# Interface mutations in a minibinder against a Yersiniaceae membrane protein

The target was a membrane protein from Yersiniaceae, and the sequence used may represent just one of its domains. The binding site was a short helical stretch, mixing hydrophobic and basic side chains, together with nearby loop residues. A minibinder of 69 residues was mutated stepwise against this site, and each mutant was compared with the baseline, meaning the best design obtained up to that point. All structures and effects described here were predicted, and none rests on a binding measurement.

Target sequence: MPFFYLQIRKNHLTLKNLDSQKVVSGTANFSTERLLIGEFFIAEACLYPLVSQVLPGFINQLKRRCLRTHILIHAQEMLEGGVSQVEQRIMREFTVPSFPKGYHSLYAAPQTLSDDAVKRIILMGSETLLTAADLKI

Starting binder sequence: MDEAGLRRFLARLSPRTRANLERMARETGSDDLGEILYERYAELRRQGLSDEEAFRKVTAAFDEVARNA

In the starting model, binder helix 3 laid L33, I36, L37 and R40 across a surface formed by target F58, L62, R65 and C66. From helix 4, binder F62 met target L62, and binder V65 met target L62, K63 and C66. Helix 2 placed M24 against target C66 and T28 against target K101. Salt bridges joined binder E27 to target K101 and binder D32 to target R65.

## Mutant 1: L33Q and A69Y

The first mutant combined L33Q in helix 3 with A69Y at the binder's C terminus, and it came out ahead in the prediction. L33 had rested against target R65 and C66, whereas Q33 kept the C66 contact and added a hydrogen bond to that residue's backbone, which a leucine side chain cannot make. A69 had only grazed target C66 and L67, while the larger tyrosine lay against target M1 and L67.

The binder also shifted on the target. Binder T28 moved from target K101 to R68, forming a backbone hydrogen bond, binder D32 replaced E27 as the salt-bridge partner of K101, and binder M24 left target C66. The gain could not be assigned to either mutation alone, and both entered the baseline.

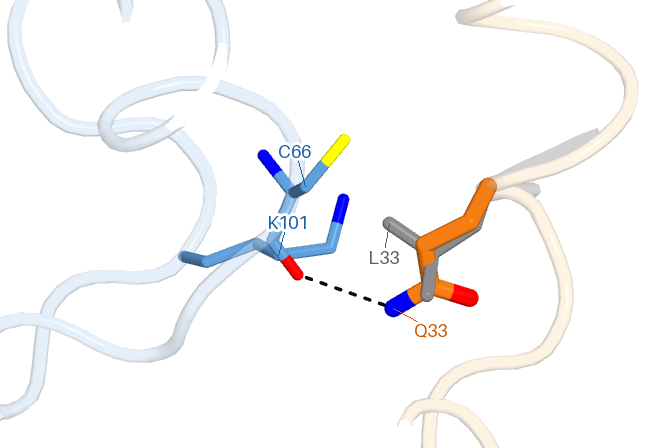
L33Q near target C66 and K101, with the old binder laid onto the new pose and the old side chain in gray, the new one in orange and target residues in blue. Dashes in these pictures mark polar contacts in a single prediction; the description keeps to bonds found in a majority of the models.

## Mutant 2: E39F

E39F, in helix 3, was predicted to be severely damaging. In the baseline, binder E39 formed a salt bridge with target R65, but with phenylalanine in its place the binder could not be positioned reliably. Loss of the charge pair was a plausible cause, although there were no dependable new contacts to examine. The baseline kept E39.

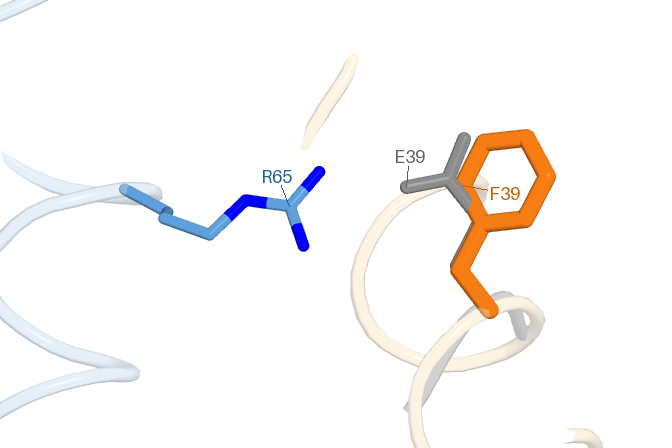
E39F and target R65, with the mutant laid onto the earlier design's pose.

## Mutant 3: R40E

Predicted binding was improved by R40E, a charge reversal in helix 3. Both side chains lay against target F58, but the glutamate also formed a salt bridge with target R65. Replacing a positive charge near that arginine with a negative one probably explained the gain, which came despite the loss of contact between binder Y69 and target M1. R40E was carried forward.

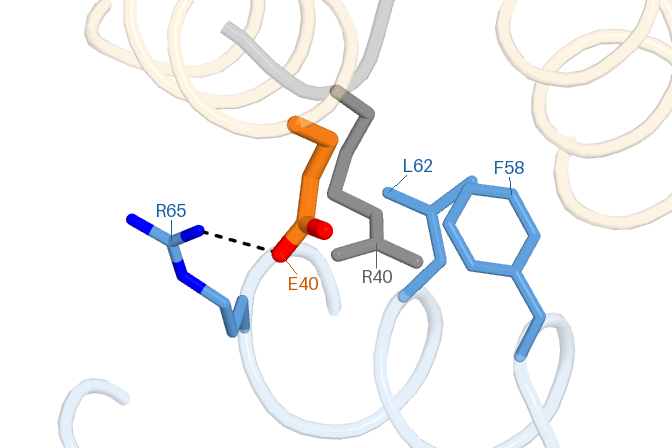
R40E with target F58, L62 and R65.

## Mutant 4: S30G

S30G, in the loop between binder helices 2 and 3, came out behind in the prediction and was dropped. The serine had made only marginal contact with target K101, and the glycine made no consistent contact with the target. So small a difference did not readily explain the result, though glycine may have made the loop more flexible.

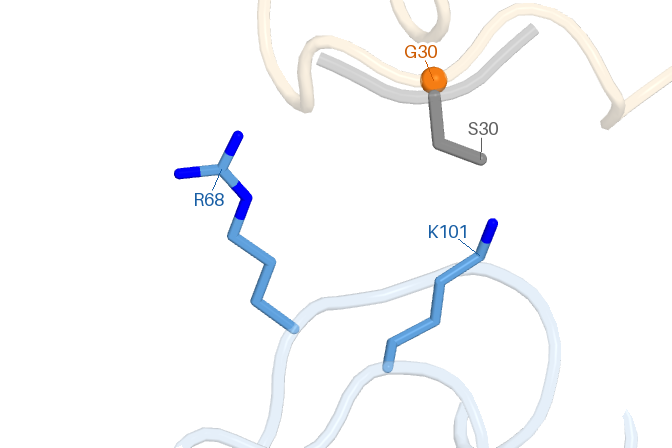
S30G with target R68 and K101.

## Mutant 5: E40A

Shortening binder residue 40 through E40A reduced predicted binding. Alanine still touched target F58 but could not form the salt bridge with target R65, and a new hydrogen bond between binder S30 and target K101 did not make up the difference. This suggested that contact with F58 was only part of the position's contribution. E40 was retained.

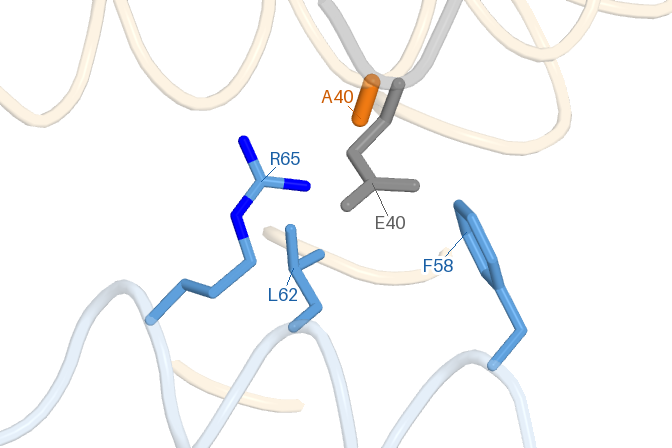
E40A with target F58, L62 and R65.

## Mutant 6: E39V

The E39V mutation was predicted to be damaging and was not kept. Valine gave up the salt bridge with target R65 and found no stable partner, although binder S30 again gained a hydrogen bond to target K101. Since a small hydrophobic residue had now fallen behind as well as a large one, the missing carboxylate seemed a likelier common cause than bulk.

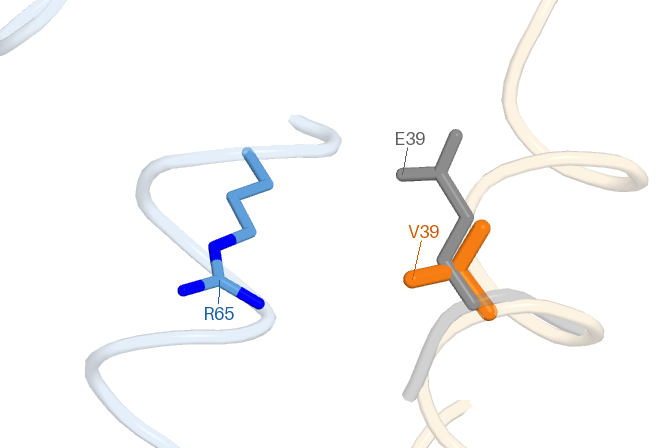
E39V beside target R65.

## Mutant 7: S30E

With S30E in the binder loop, predicted binding was improved. Where serine had scarcely reached target K101, the longer glutamate lay against it and formed salt bridges with both K101 and target R68. Elsewhere, binder E40 gained a hydrogen bond to target Q61, and binder E64 came into contact with target I59. A side chain with greater reach and a negative charge appeared to suit this basic part of the site, and S30E joined the baseline.

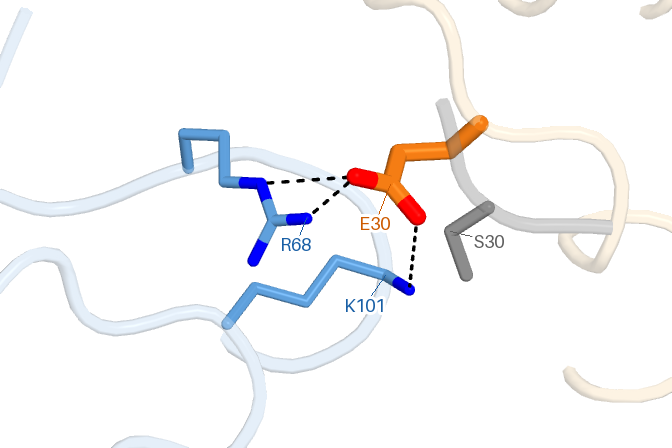
S30E with target R68 and K101.

## Mutant 8: E30S and Q33L

Restoring two starting residues together, through E30S and Q33L, put the mutant far behind in the prediction. The reversions removed the carboxylate that had paired with target R68 and K101 and the amide that had bonded to the backbone of target C66. No reliable binding arrangement emerged. The result was consistent with these polar contacts helping to locate the binder, but it did not separate their contributions. Neither reversion was adopted.

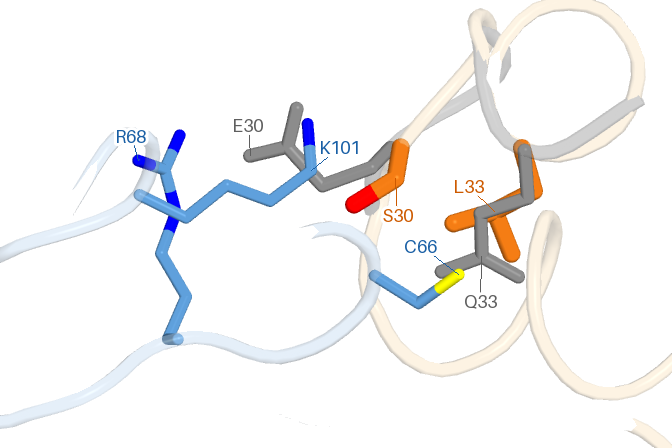
E30S and Q33L with target C66, R68 and K101, the mutant being laid onto the earlier design's pose.

## Mutant 9: E39P and L44F

Predicted binding was sharply reduced by the helix 3 pair E39P and L44F. In the baseline, binder E39 paired with target R65 and binder L44 lay against target F58, whereas the mutant's placement was too uncertain for contacts to be assigned. Proline removed the charge and may have distorted the helix, and phenylalanine may have crowded F58. Either or both could have been responsible, and the pair was discarded.

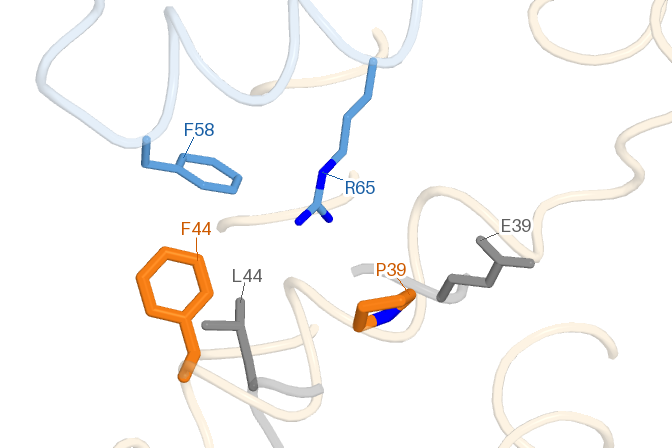
E39P and L44F with target F58 and R65.

## Mutant 10: E39F

E39F was tried again, now on the baseline carrying E30 and E40, and it came out far behind in the prediction. The aromatic ring only brushed target R65, with which the glutamate had formed a salt bridge. Binder E40 also lost its contacts with target F58 and Q61, and binder F62 parted from target L62. The neighbouring glutamate at position 40 thus appeared unable to stand in for E39, which was kept.

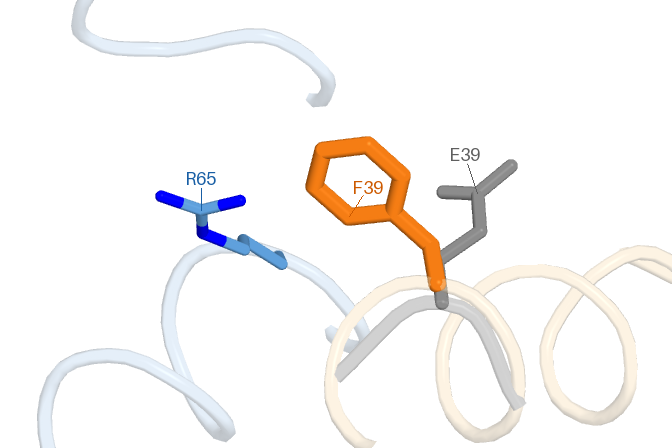
E39F beside target R65.

## Mutant 11: E39W

Introducing tryptophan through E39W was predicted to be highly damaging. The salt bridge with target R65 disappeared, the indole made no lasting target contact, and binder E40 lost its hydrogen bond to target Q61. Aromatic rings can stack favorably against arginine, but neither ring tried at this position did so in the models. The baseline stayed as it was.

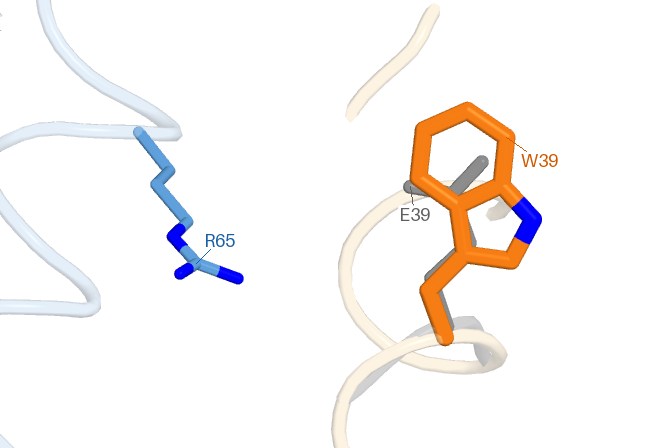
E39W beside target R65.

## Mutant 12: E40Q

E40Q, which exchanged the acid for a neutral amide of similar size, reduced predicted binding. The glutamate had lain against target F58 and R65, with a hydrogen bond to target Q61 and a salt bridge to R65. Glutamine made only a hydrogen bond to R65. Contacts of binder F62 with target L62 and of binder V65 with target L67 were lost as well. A polar link to R65 alone seemed insufficient, and the mutation was set aside.

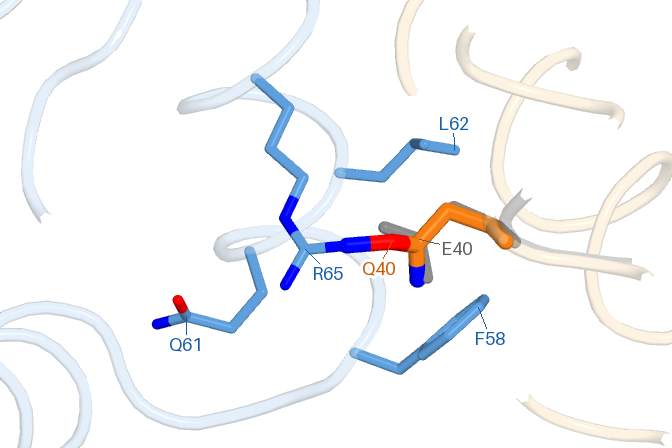
E40Q with target F58, Q61, L62 and R65.

## Mutant 13: E40T

Predicted binding was essentially unchanged by E40T. Threonine stayed against target F58 and replaced the salt bridge to target R65 with a hydrogen bond. The bond to target Q61 was lost, as were the contacts of binder V58 with target F58 and of binder F62 with target L62.

A negative charge was therefore apparently dispensable at position 40. Glutamate and threonine both combined F58 contact with a polar link to R65, whereas arginine, alanine and glutamine each supplied only one of these, which may explain their poorer showing. With no gain from threonine, E40 remained in the baseline.

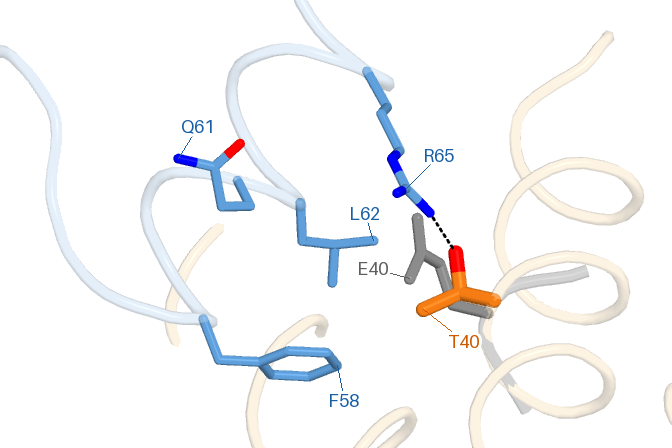
E40T with target F58, Q61, L62 and R65.

## Mutant 14: Q33H

The helix 3 mutation Q33H was predicted to be advantageous. Like glutamine, histidine lay against target C66 and formed a hydrogen bond to its backbone. Meanwhile, binder M24 drew away from target L67, and binder E30 lost its salt bridges with target R68 and K101, though it still touched the latter. These contacts did not account for the improvement. The more rigid imidazole may have held the same bond at a lower cost in conformational freedom. H33 was carried forward.

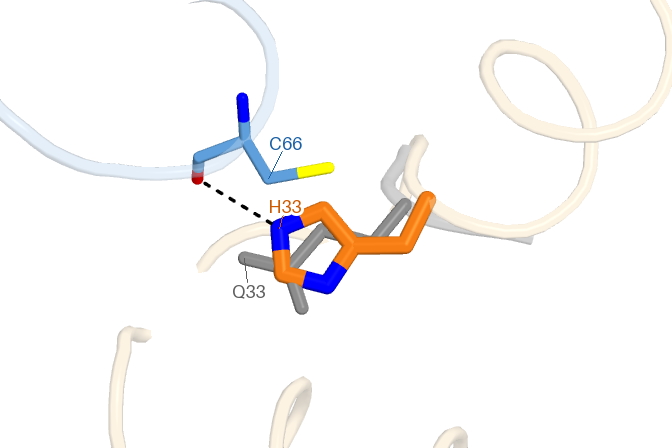
Q33H beside target C66.

## Mutant 15: M24L and H33S

Combining M24L in helix 2 with H33S in helix 3 greatly reduced predicted binding. L24 settled against target C66 and L67, where methionine had only skimmed L67. The short S33, however, lost the backbone hydrogen bond and made just glancing contact with target C66 and K101.

Binder T28 and E30 regained polar links to target R68, and binder V65 returned to target L67, while binder F62 and E64 lost target L62 and I59, respectively. Loss of the bond to C66 was a plausible explanation, but M24L was not tested alone and could have contributed. Neither mutation was kept.

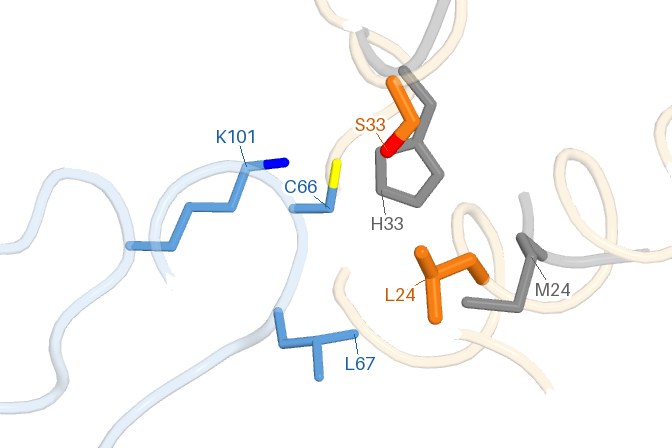
M24L and H33S with target C66, L67 and K101.

## Mutant 16: E30T

The loop mutant E30T came out behind in the prediction. Threonine lay against target K101, as glutamate had, but binder E40 lost its hydrogen bond to target Q61 and its close packing with target R65. Because E30 formed no salt bridge in this baseline, a broken charge pair could not explain the result. Glutamate may instead have offered a longer-range attraction to the basic site, and it was retained.

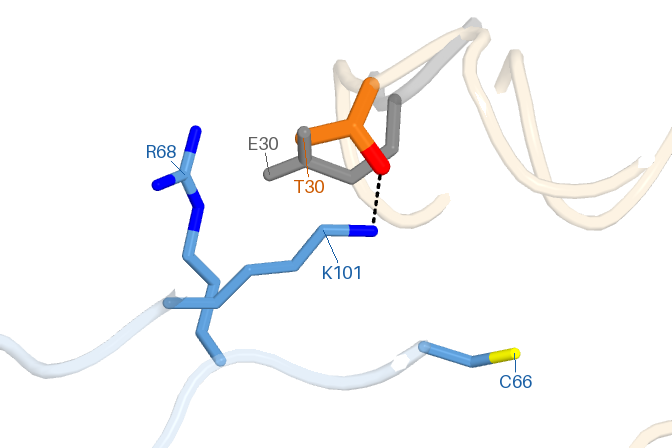
E30T with target C66, R68 and K101.

## The final design and the preferences of the site

The best design overall was mutant 14, which differed from the start by S30E, L33H, R40E and A69Y. It came out far ahead of the starting binder in the prediction, and its interface was modelled with confidence.

Final binder sequence: MDEAGLRRFLARLSPRTRANLERMARETGEDDHGEILYEEYAELRRQGLSDEEAFRKVTAAFDEVARNY

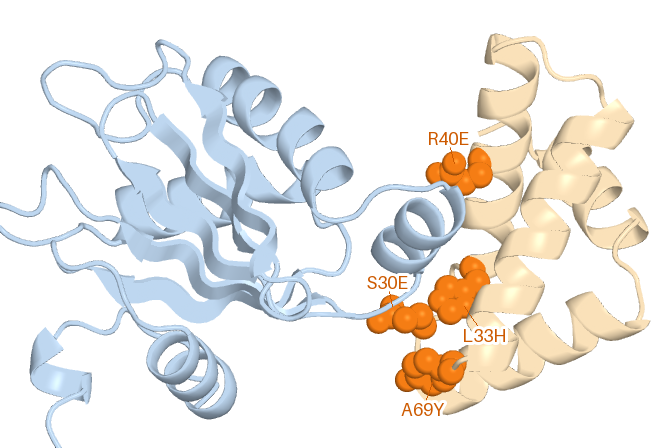
The whole final complex, with the target in pale blue, the binder in pale orange and the side chains that differ from the start as orange spheres.

The predictions favored a binder that covered the hydrophobic face of the target helix with helices 3 and 4. Binder E40, L44, K57, V58 and A61 surrounded target F58, binder L37 and F62 covered target L62, and binder I36 lay across target R65 and C66. Binder E64, V65 and Y69 extended the interface to target I59, K63 and L67, respectively. Most of these positions were never varied, and A69Y was not tested alone.

Around that core, the predictions favored acidic and hydrogen-bonding side chains. Binder position 39 did best with glutamate paired to target R65, and every replacement tried fell behind. Position 40 suited glutamate or threonine, each able to touch target F58 while bonding to R65. At position 33, histidine was preferred to glutamine for engaging the backbone of target C66. In the binder loop, glutamate was preferred at position 30, lying against target K101 while binder D32 supplied the salt bridge.

The changes to avoid, according to the predictions, were hydrophobic or aromatic residues at binder position 39, arginine, alanine or glutamine at 40, and glycine, serine or threonine in place of glutamate at 30. Proline at 39 and a change to leucine or serine at 33 also accompanied large predicted losses, although each was tested only alongside another mutation.